The target is a heme-binding protein from Enterococcus casseliflavus: MRLVIAIDQYVKRNYPKPVGIKVVHQGLPIIRFLMAGRKESPWLERKERTVLESGHSSLYVYAQKDRDIQFAKWAQDERYAICGGGFPIIEDRKVTGAICVSGLAHLEDHKVITEVLKQMI

The starting design is a 65-residue minibinder: HNVDIDGLLFEMERLIKRLPGYVREAVEDAYALLLIEIKDYSEKEKKEIVKEFFKKVKKVLKELN

Co-folded model of the target and the binder:
Amino acid sequence: MRLVIAIDQYVKRNYPKPVGIKVVHQGLPIIRFLMAGRKESPWLERKERTVLESGHSSLYVYAQKDRDIQFAKWAQDERYAICGGGFPIIEDRKVTGAICVSGLAHLEDHKVITEVLKQMI
Amino acid sequence: HNVDIDGLLFEMERLIKRLPGYVREAVEDAYALLLIEIKDYSEKEKKEIVKEFFKKVKKVLKELN
Repeated sequence: MRLVIAIDQYVKRNYPKPVGIKVVHQGLPIIRFLMAGRKESPWLERKERTVLESGHSSLYVYAQKDRDIQFAKWAQDERYAICGGGFPIIEDRKVTGAICVSGLAHLEDHKVITEVLKQMI
Repeated sequence: HNVDIDGLLFEMERLIKRLPGYVREAVEDAYALLLIEIKDYSEKEKKEIVKEFFKKVKKVLKELN
């Protein structure tokens, strides 16, 4: 809950556009929140799938798509998102969830997550 | 010259996987951003930059244990 509120506040302060936010933990959708004015889109679930199936952020997958055959195939598959905005929750050595943001340029979607996480530590 | 860039990246990625929790998340984030930044650099420049990043990750692992 605090994470989603923090993301909402960060985006309102720093960007002119609303985003969608999704948090999944241990296979359960904890929250799916669209800021006012944000339309439904499949991008949150595409980023979620990319994080959970790769074990990495969707920006990492984007950075590696030219070196990994599987990631290159995902670039042509509408179920995945080869772009920033999906970030893993890692507990112990396992990815147990994902934090997803969609609505900005993909590097800014990623940055929203990482900057908010830095502030909450 | 004894290791090409792909071999160096592979070894880096194996080392990163050994990092715990939020440390791994932070290092992978920095690594992904680094790869995006240097995408169009020469192989020589990529090796130099990635070797420096590798030293930093090794230092972090040493400090954790």

The site includes a helical stretch of the target bearing L59, Y60, Y62 and A63, a largely nonpolar strand from F87 to I90, and a loop carrying D92 and R93. Nearby, a helix containing H110, L117 and K118 leads to the chain's last residues, M120 and I121. The binder's second helix makes most of the starting contacts, while its first helix reaches target Q64 and R67.

Every structure and every effect on binding described here is computed, not measured.

## Step 1: E25M

Binder E25, in the second helix, rests against target F87, P88 and I90 and hydrogen-bonds to the I90 backbone. How does the E25M variant compare with the starting design in affinity?

Result: It is predicted to outperform the start, and becomes the current lead. M25 gives up the hydrogen bond but still touches target P88 and I90. This nonpolar patch probably accepts an uncharged chain more readily than a carboxylate, which is costly to remove from water.

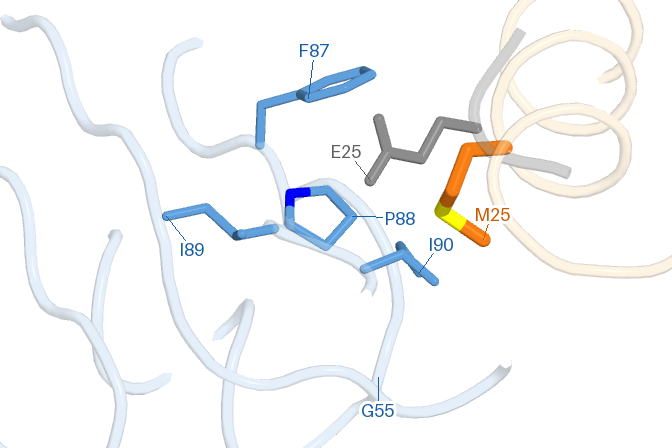
E25M beside target F87, P88 and I90, with the old side chain in gray, the new one in orange and target residues in blue. These views use one predicted model apiece and draw its polar contacts as dashes; some don't hold up in repeat predictions, and the text doesn't count them.

## Step 2: P20A+K39E

Both positions lie in binder loops: P20 grazes target R93, and K39 sits near the similarly charged target K65. Is P20A+K39E deleterious to binding?

Result: Yes, it is predicted to be deleterious, and the current lead stands. The variant cannot be placed reliably on the target, so no contacts explain the loss. Removing proline may loosen the loop, or E39 may repel target D66, but neither mutation is tested alone.

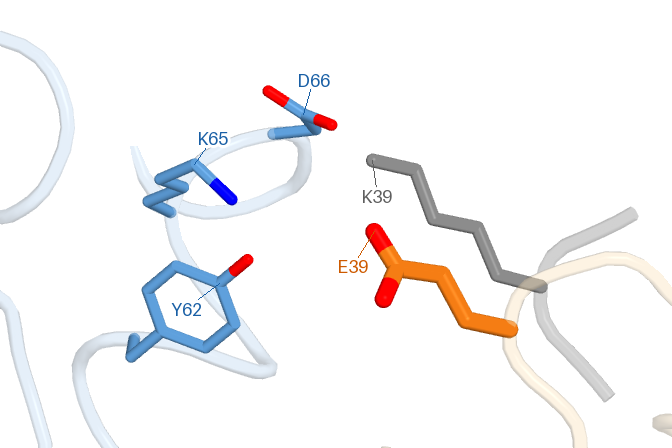
K39E near target Y62, K65 and D66.

## Step 3: L19D+E28V

Binder loop residue L19 brushes target R93, while E28, in the second helix, hydrogen-bonds to target H56 and leans on Y60. What happens to binding in the L19D+E28V variant?

Result: It likely goes down sharply, and we discard the pair. No dependable bound arrangement emerges. Valine cannot reproduce the glutamate's hydrogen bond, and aspartate puts a charge where leucine was; either could be responsible.

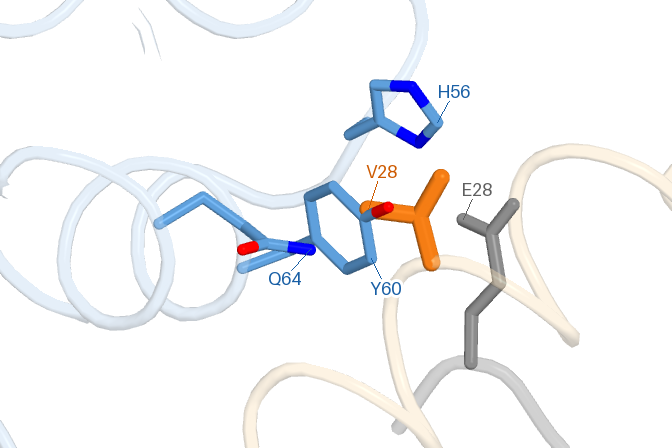
E28V near target H56, Y60 and Q64, with the variant laid onto the earlier design's pose.

## Step 4: E11S+G21D

Binder E11, in the first helix, has no consistent partner on the target, and loop residue G21 only skims target I90 and R93. How would you characterise the impact of E11S+G21D on the bound state?

Result: The modelled bound state is stabilised, and both mutations enter the current lead. D21 lies against target I90 and R93 and hydrogen-bonds to the backbone of D92 and R93. The backbones of binder K17 and L19 also gain hydrogen bonds to target R93, although binder R24 now brings a positive charge near it. Since S11 remains unengaged, a better anchored loop is a plausible explanation, but the two effects are not separated.

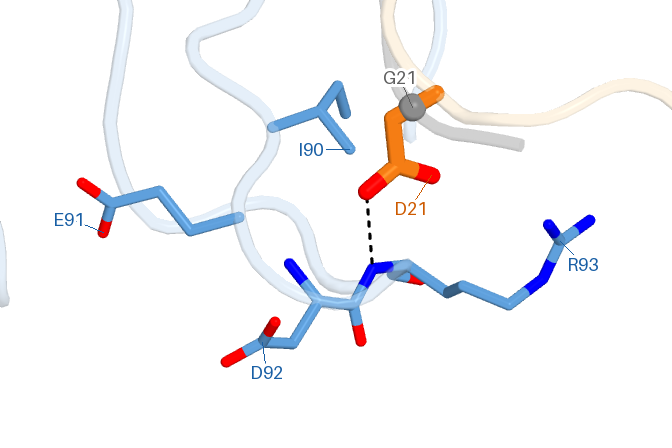
G21D beside target I90, E91, D92 and R93.

## Step 5: L19R

Binder L19 now meets the target through a backbone hydrogen bond to R93. How does the L19R variant compare with the current lead in affinity?

Result: It is predicted to outperform it by a wide margin, and takes its place. The binder shifts on the target, and R19 contacts target L117 and hydrogen-bonds to the backbone of L117 and M120. In the first helix, S11 gains a hydrogen bond to target K118 and L15 settles against L117 and K118. Binder L9 and E13 release target R67, and E13 also leaves Q64.

Backbone carbonyls are often exposed at the end of a helix, and arginine has the reach and the donors to meet them. The gain probably reflects both this fit and the repositioned first helix.

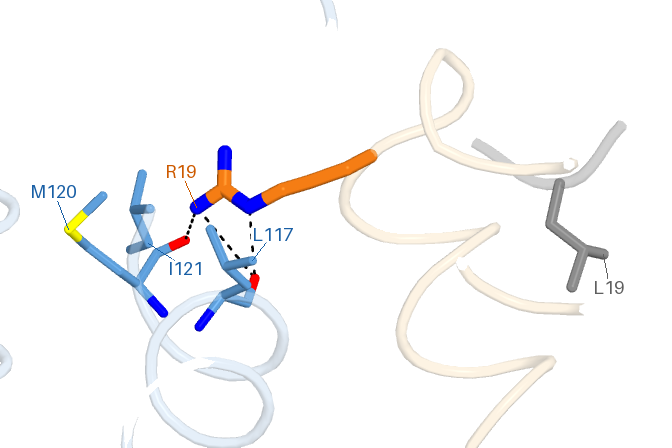
L19R near target L117, M120 and I121, with the old binder laid onto the new pose.

## Step 6: L15Q

Binder L15, in the first helix, sits against target L117 and K118. Is L15Q deleterious to binding?

Result: Yes, severely so in the prediction, and we keep leucine. Q15 retains target K118 but loses L117, and binder Y22 loses a hydrogen bond to the target P88 backbone. New bonds from binder R24 to target G55 and H56 evidently do not compensate. A polar amide is probably a poor substitute in a contact between two leucines.

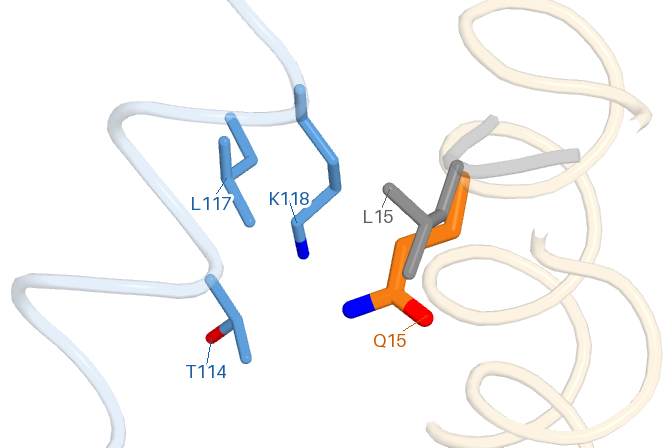
L15Q beside target T114, L117 and K118.

## Step 7: R18K

Binder R18, at the end of the first helix, touches target K118 and I121 and hydrogen-bonds to the M120 backbone. What happens to binding in the R18K variant?

Result: It likely stays put, and the current lead is unchanged. K18 keeps only the contact with target K118, which suggests that the arginine's additional interactions contribute little overall.

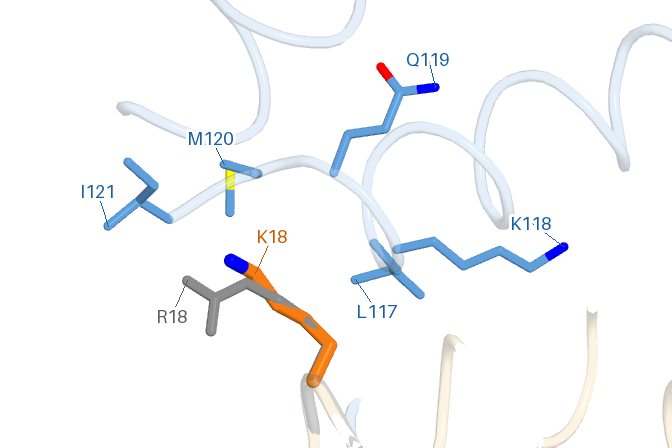
R18K beside target K118, M120 and I121.

## Step 8: H1F

H1, the binder's first residue, makes no lasting contact with the target. What is the impact of H1F on the bound state?

Result: The computed bound state is essentially unaltered, so histidine stays. F1 finds no regular partner either, presumably because it lies too far from the interface.

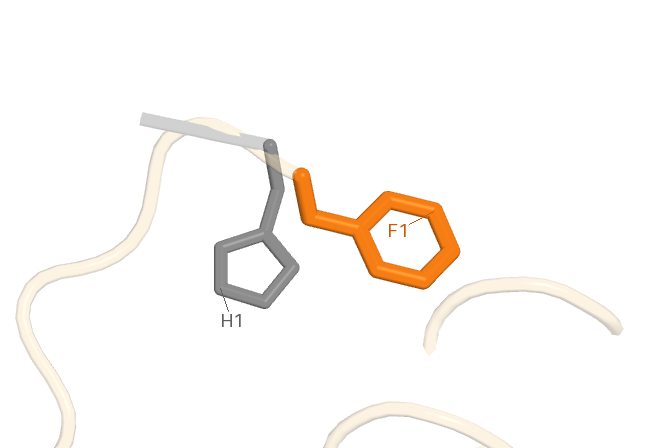
H1F, with no target residue close enough to be drawn.

## Step 9: R18K+M25R

Binder R18 engages target K118, M120 and I121, while M25 now covers target F87, P88 and I90. How does R18K+M25R compare with the current lead in affinity?

Result: It is expected to match it closely, and is not adopted. K18 again touches only target K118. R25 preserves all three strand contacts and adds a hydrogen bond to the target G55 backbone. Since R18K alone is neutral, arginine seems acceptable at 25. Its long hydrocarbon stem may stand in for methionine, without the negative charge of the original glutamate.

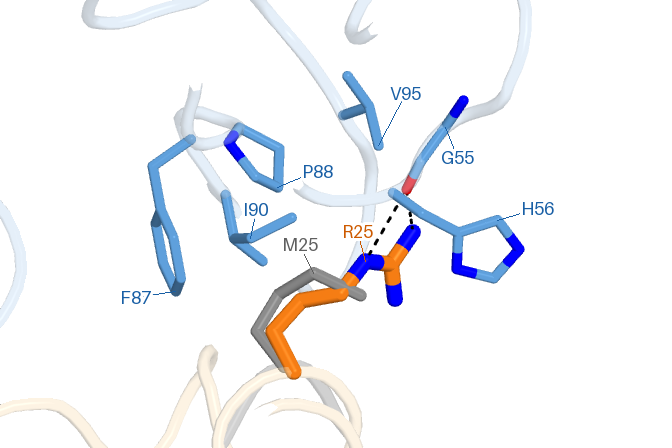
M25R among target G55, F87, P88 and I90.

## Step 10: Y22F

Binder loop residue Y22 nestles against target F87, I89 and I90 and hydrogen-bonds to the backbone of P88 and I90. Is Y22F deleterious to binding?

Result: Yes, the predicted loss is large, and tyrosine stays. F22 touches the same three nonpolar residues but makes neither hydrogen bond. Only a hydroxyl has been removed, so polar anchoring to the strand backbone appears to matter greatly.

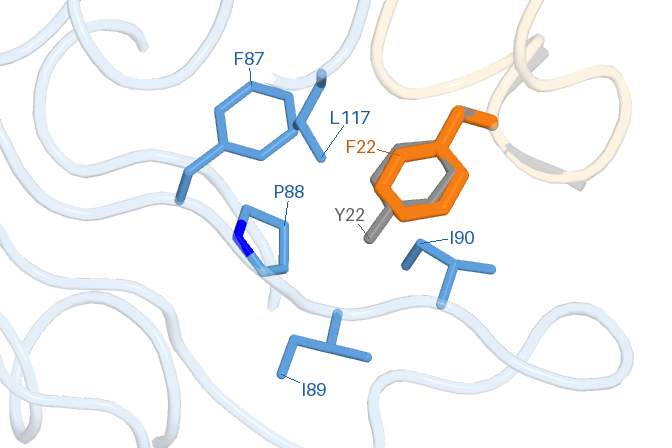
Y22F against target F87, P88, I89 and I90.

## Step 11: R18Y

Return to binder R18, which lies against target K118 and I121 and bonds to the M120 backbone. What happens to binding with R18Y?

Result: It likely stays about level, and we retain R18. Y18 lies along target K118, Q119 and M120, and binder R14 gains a bond to the K118 backbone. Binder R19 exchanges its packing with target L117 and its bond to M120 for contact with I121 and a bond to the Q119 backbone. This end of the target seems to offer comparable alternative arrangements.

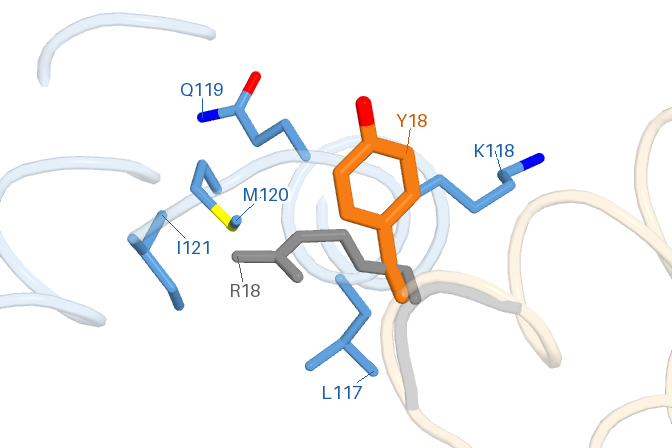
R18Y beside target K118, Q119, M120 and I121.

## Step 12: R19P+A32N

Binder R19 holds the backbone of target L117 and M120, and A32, in the second helix, sits against target Y60. How would you characterise the impact of R19P+A32N on the bound state?

Result: The modelled bound state is strongly destabilised, and neither mutation is kept. The binder's placement becomes uncertain. Proline cannot supply arginine's hydrogen bonds and constrains the loop, while asparagine may crowd target Y60. We cannot divide the blame between them.

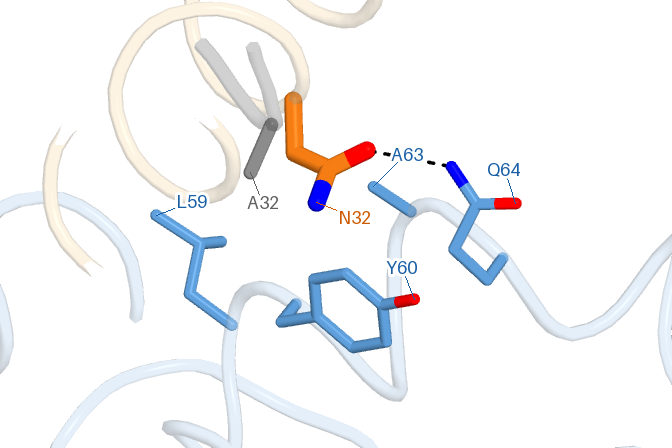
A32N near target L59, Y60, A63 and Q64.

## Step 13: Y22I

Recall that binder Y22 combines contacts to target F87, I89 and I90 with hydrogen bonds to the strand backbone. How does the Y22I variant compare with the current lead in affinity?

Result: It is predicted to fall far short, and is set aside. I22 touches only target I90, and binder R19 loses its hold on target L117 and M120. Like phenylalanine, isoleucine lacks the hydroxyl. Its shorter, branched shape may also unsettle the loop that presents R19.

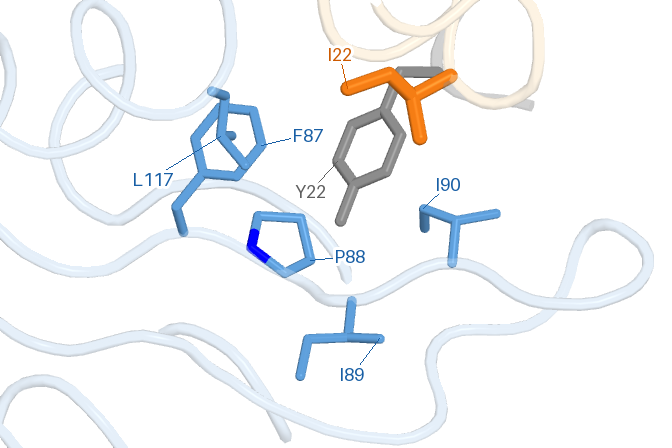
Y22I near target F87, I89, I90 and L117.

## Step 14: Y31W

Binder Y31, in the second helix, hydrogen-bonds to target R67. Is Y31W deleterious to binding?

Result: No, it is predicted to be neutral, and the current lead stands. W31 loses the bond and only brushes target Y60, Q64 and R67. A bond to a flexible, charged side chain may be worth little when water can replace it.

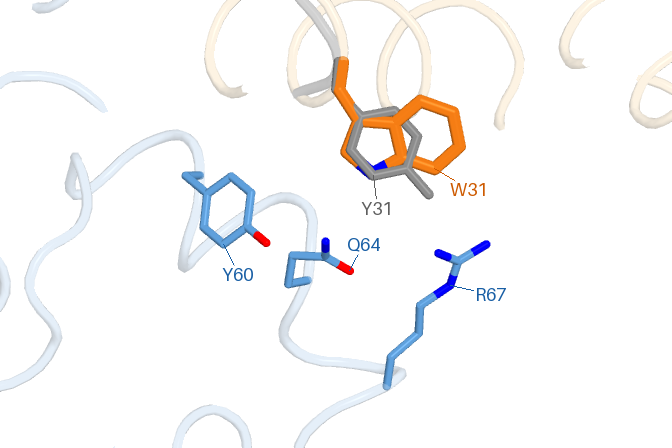
Y31W near target Y60, Q64 and R67.

## Step 15: L33F+I36M

In the binder's second helix, L33 touches target L59, and I36 fits against target L59, Y62 and A63. What happens to binding in the L33F+I36M variant?

Result: It likely stays put, so the pair is not carried forward. F33 keeps target L59 and adds H110 and K111, M36 trades target A63 for L107, and binder E28 gains packing against target H56. This surface seems to accommodate different nonpolar shapes without rewarding extra bulk.

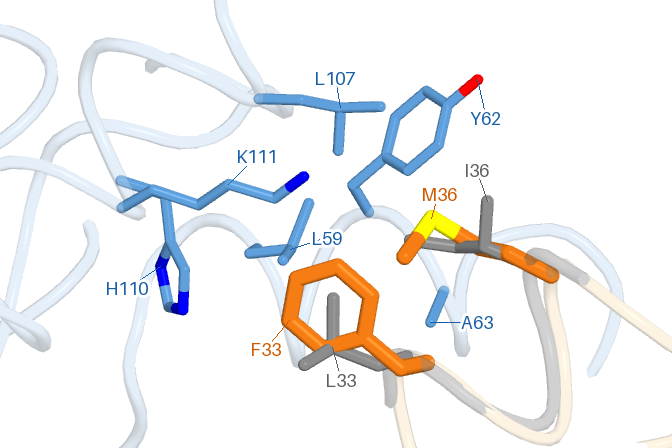
L33F+I36M among target L59, Y62, A63, L107, H110 and K111.

## Step 16: R19Q+I36L

Binder R19 bonds to the backbone of target L117 and M120, while I36 contacts target L59, Y62 and A63. What does R19Q+I36L do to the bound state?

Result: The computed bound state is greatly destabilised, and the current lead remains. There is no trustworthy arrangement from which to read contacts. Glutamine lacks arginine's reach and charge, which makes it a natural suspect, but leucine's different branching could also contribute.

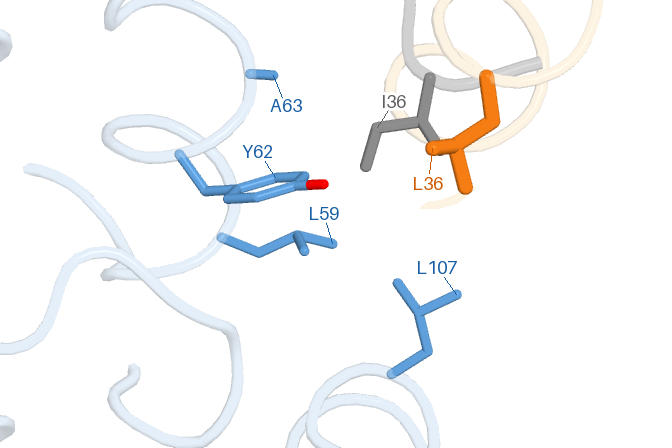
I36L near target L59, Y62, A63 and L107, with the variant laid onto the earlier design's pose.

## What the target wants

The best design carries E11S+L19R+G21D+E25M and is predicted to bind far better than the start, with a confidently modelled interface: HNVDIDGLLFSMERLIKRRPDYVRMAVEDAYALLLIEIKDYSEKEKKEIVKEFFKKVKKVLKELN

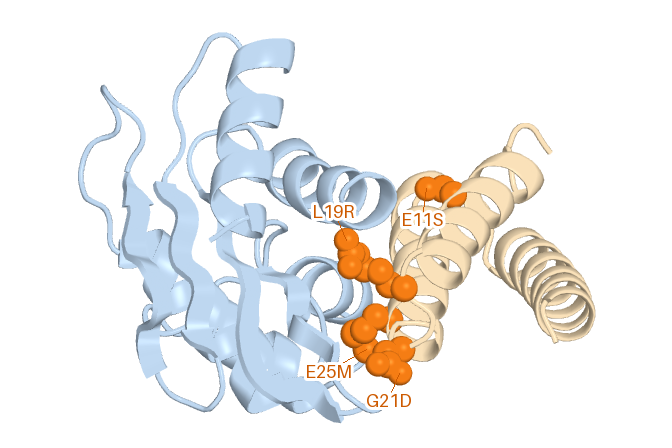
The whole final complex, with the target in pale blue, the binder in pale orange and side chains that differ from the start as orange spheres.

The predictions favor a binder loop that hydrogen-bonds to the target's backbone. The strongest evidence is for arginine at 19, reaching target L117 and M120, and tyrosine at 22, whose ring and hydroxyl suit the strand from F87 to I90. Aspartate at 21 adds a bond to the target D92 backbone, though its benefit is seen only together with serine at 11.

Around that loop, they favor leucine at 15 against target L117 and methionine at 25 over the strand, where arginine also appears tolerable. Nonpolar binder residues 32, 33, 35 and 36 cover the target helix from L59 to A63. Binder E28 and D29 bond to target H56 and H110 respectively, although their individual value is untested. Binder positions 1, 18 and 31 accept the substitutions tried, as do 33 and 36 when changed together to phenylalanine and methionine.

The predictions argue against losing the tyrosine hydroxyl at 22, placing a polar amide at 15, or keeping glutamate at 25. They also counsel against replacing R19, since both paired variants that remove it fare far worse.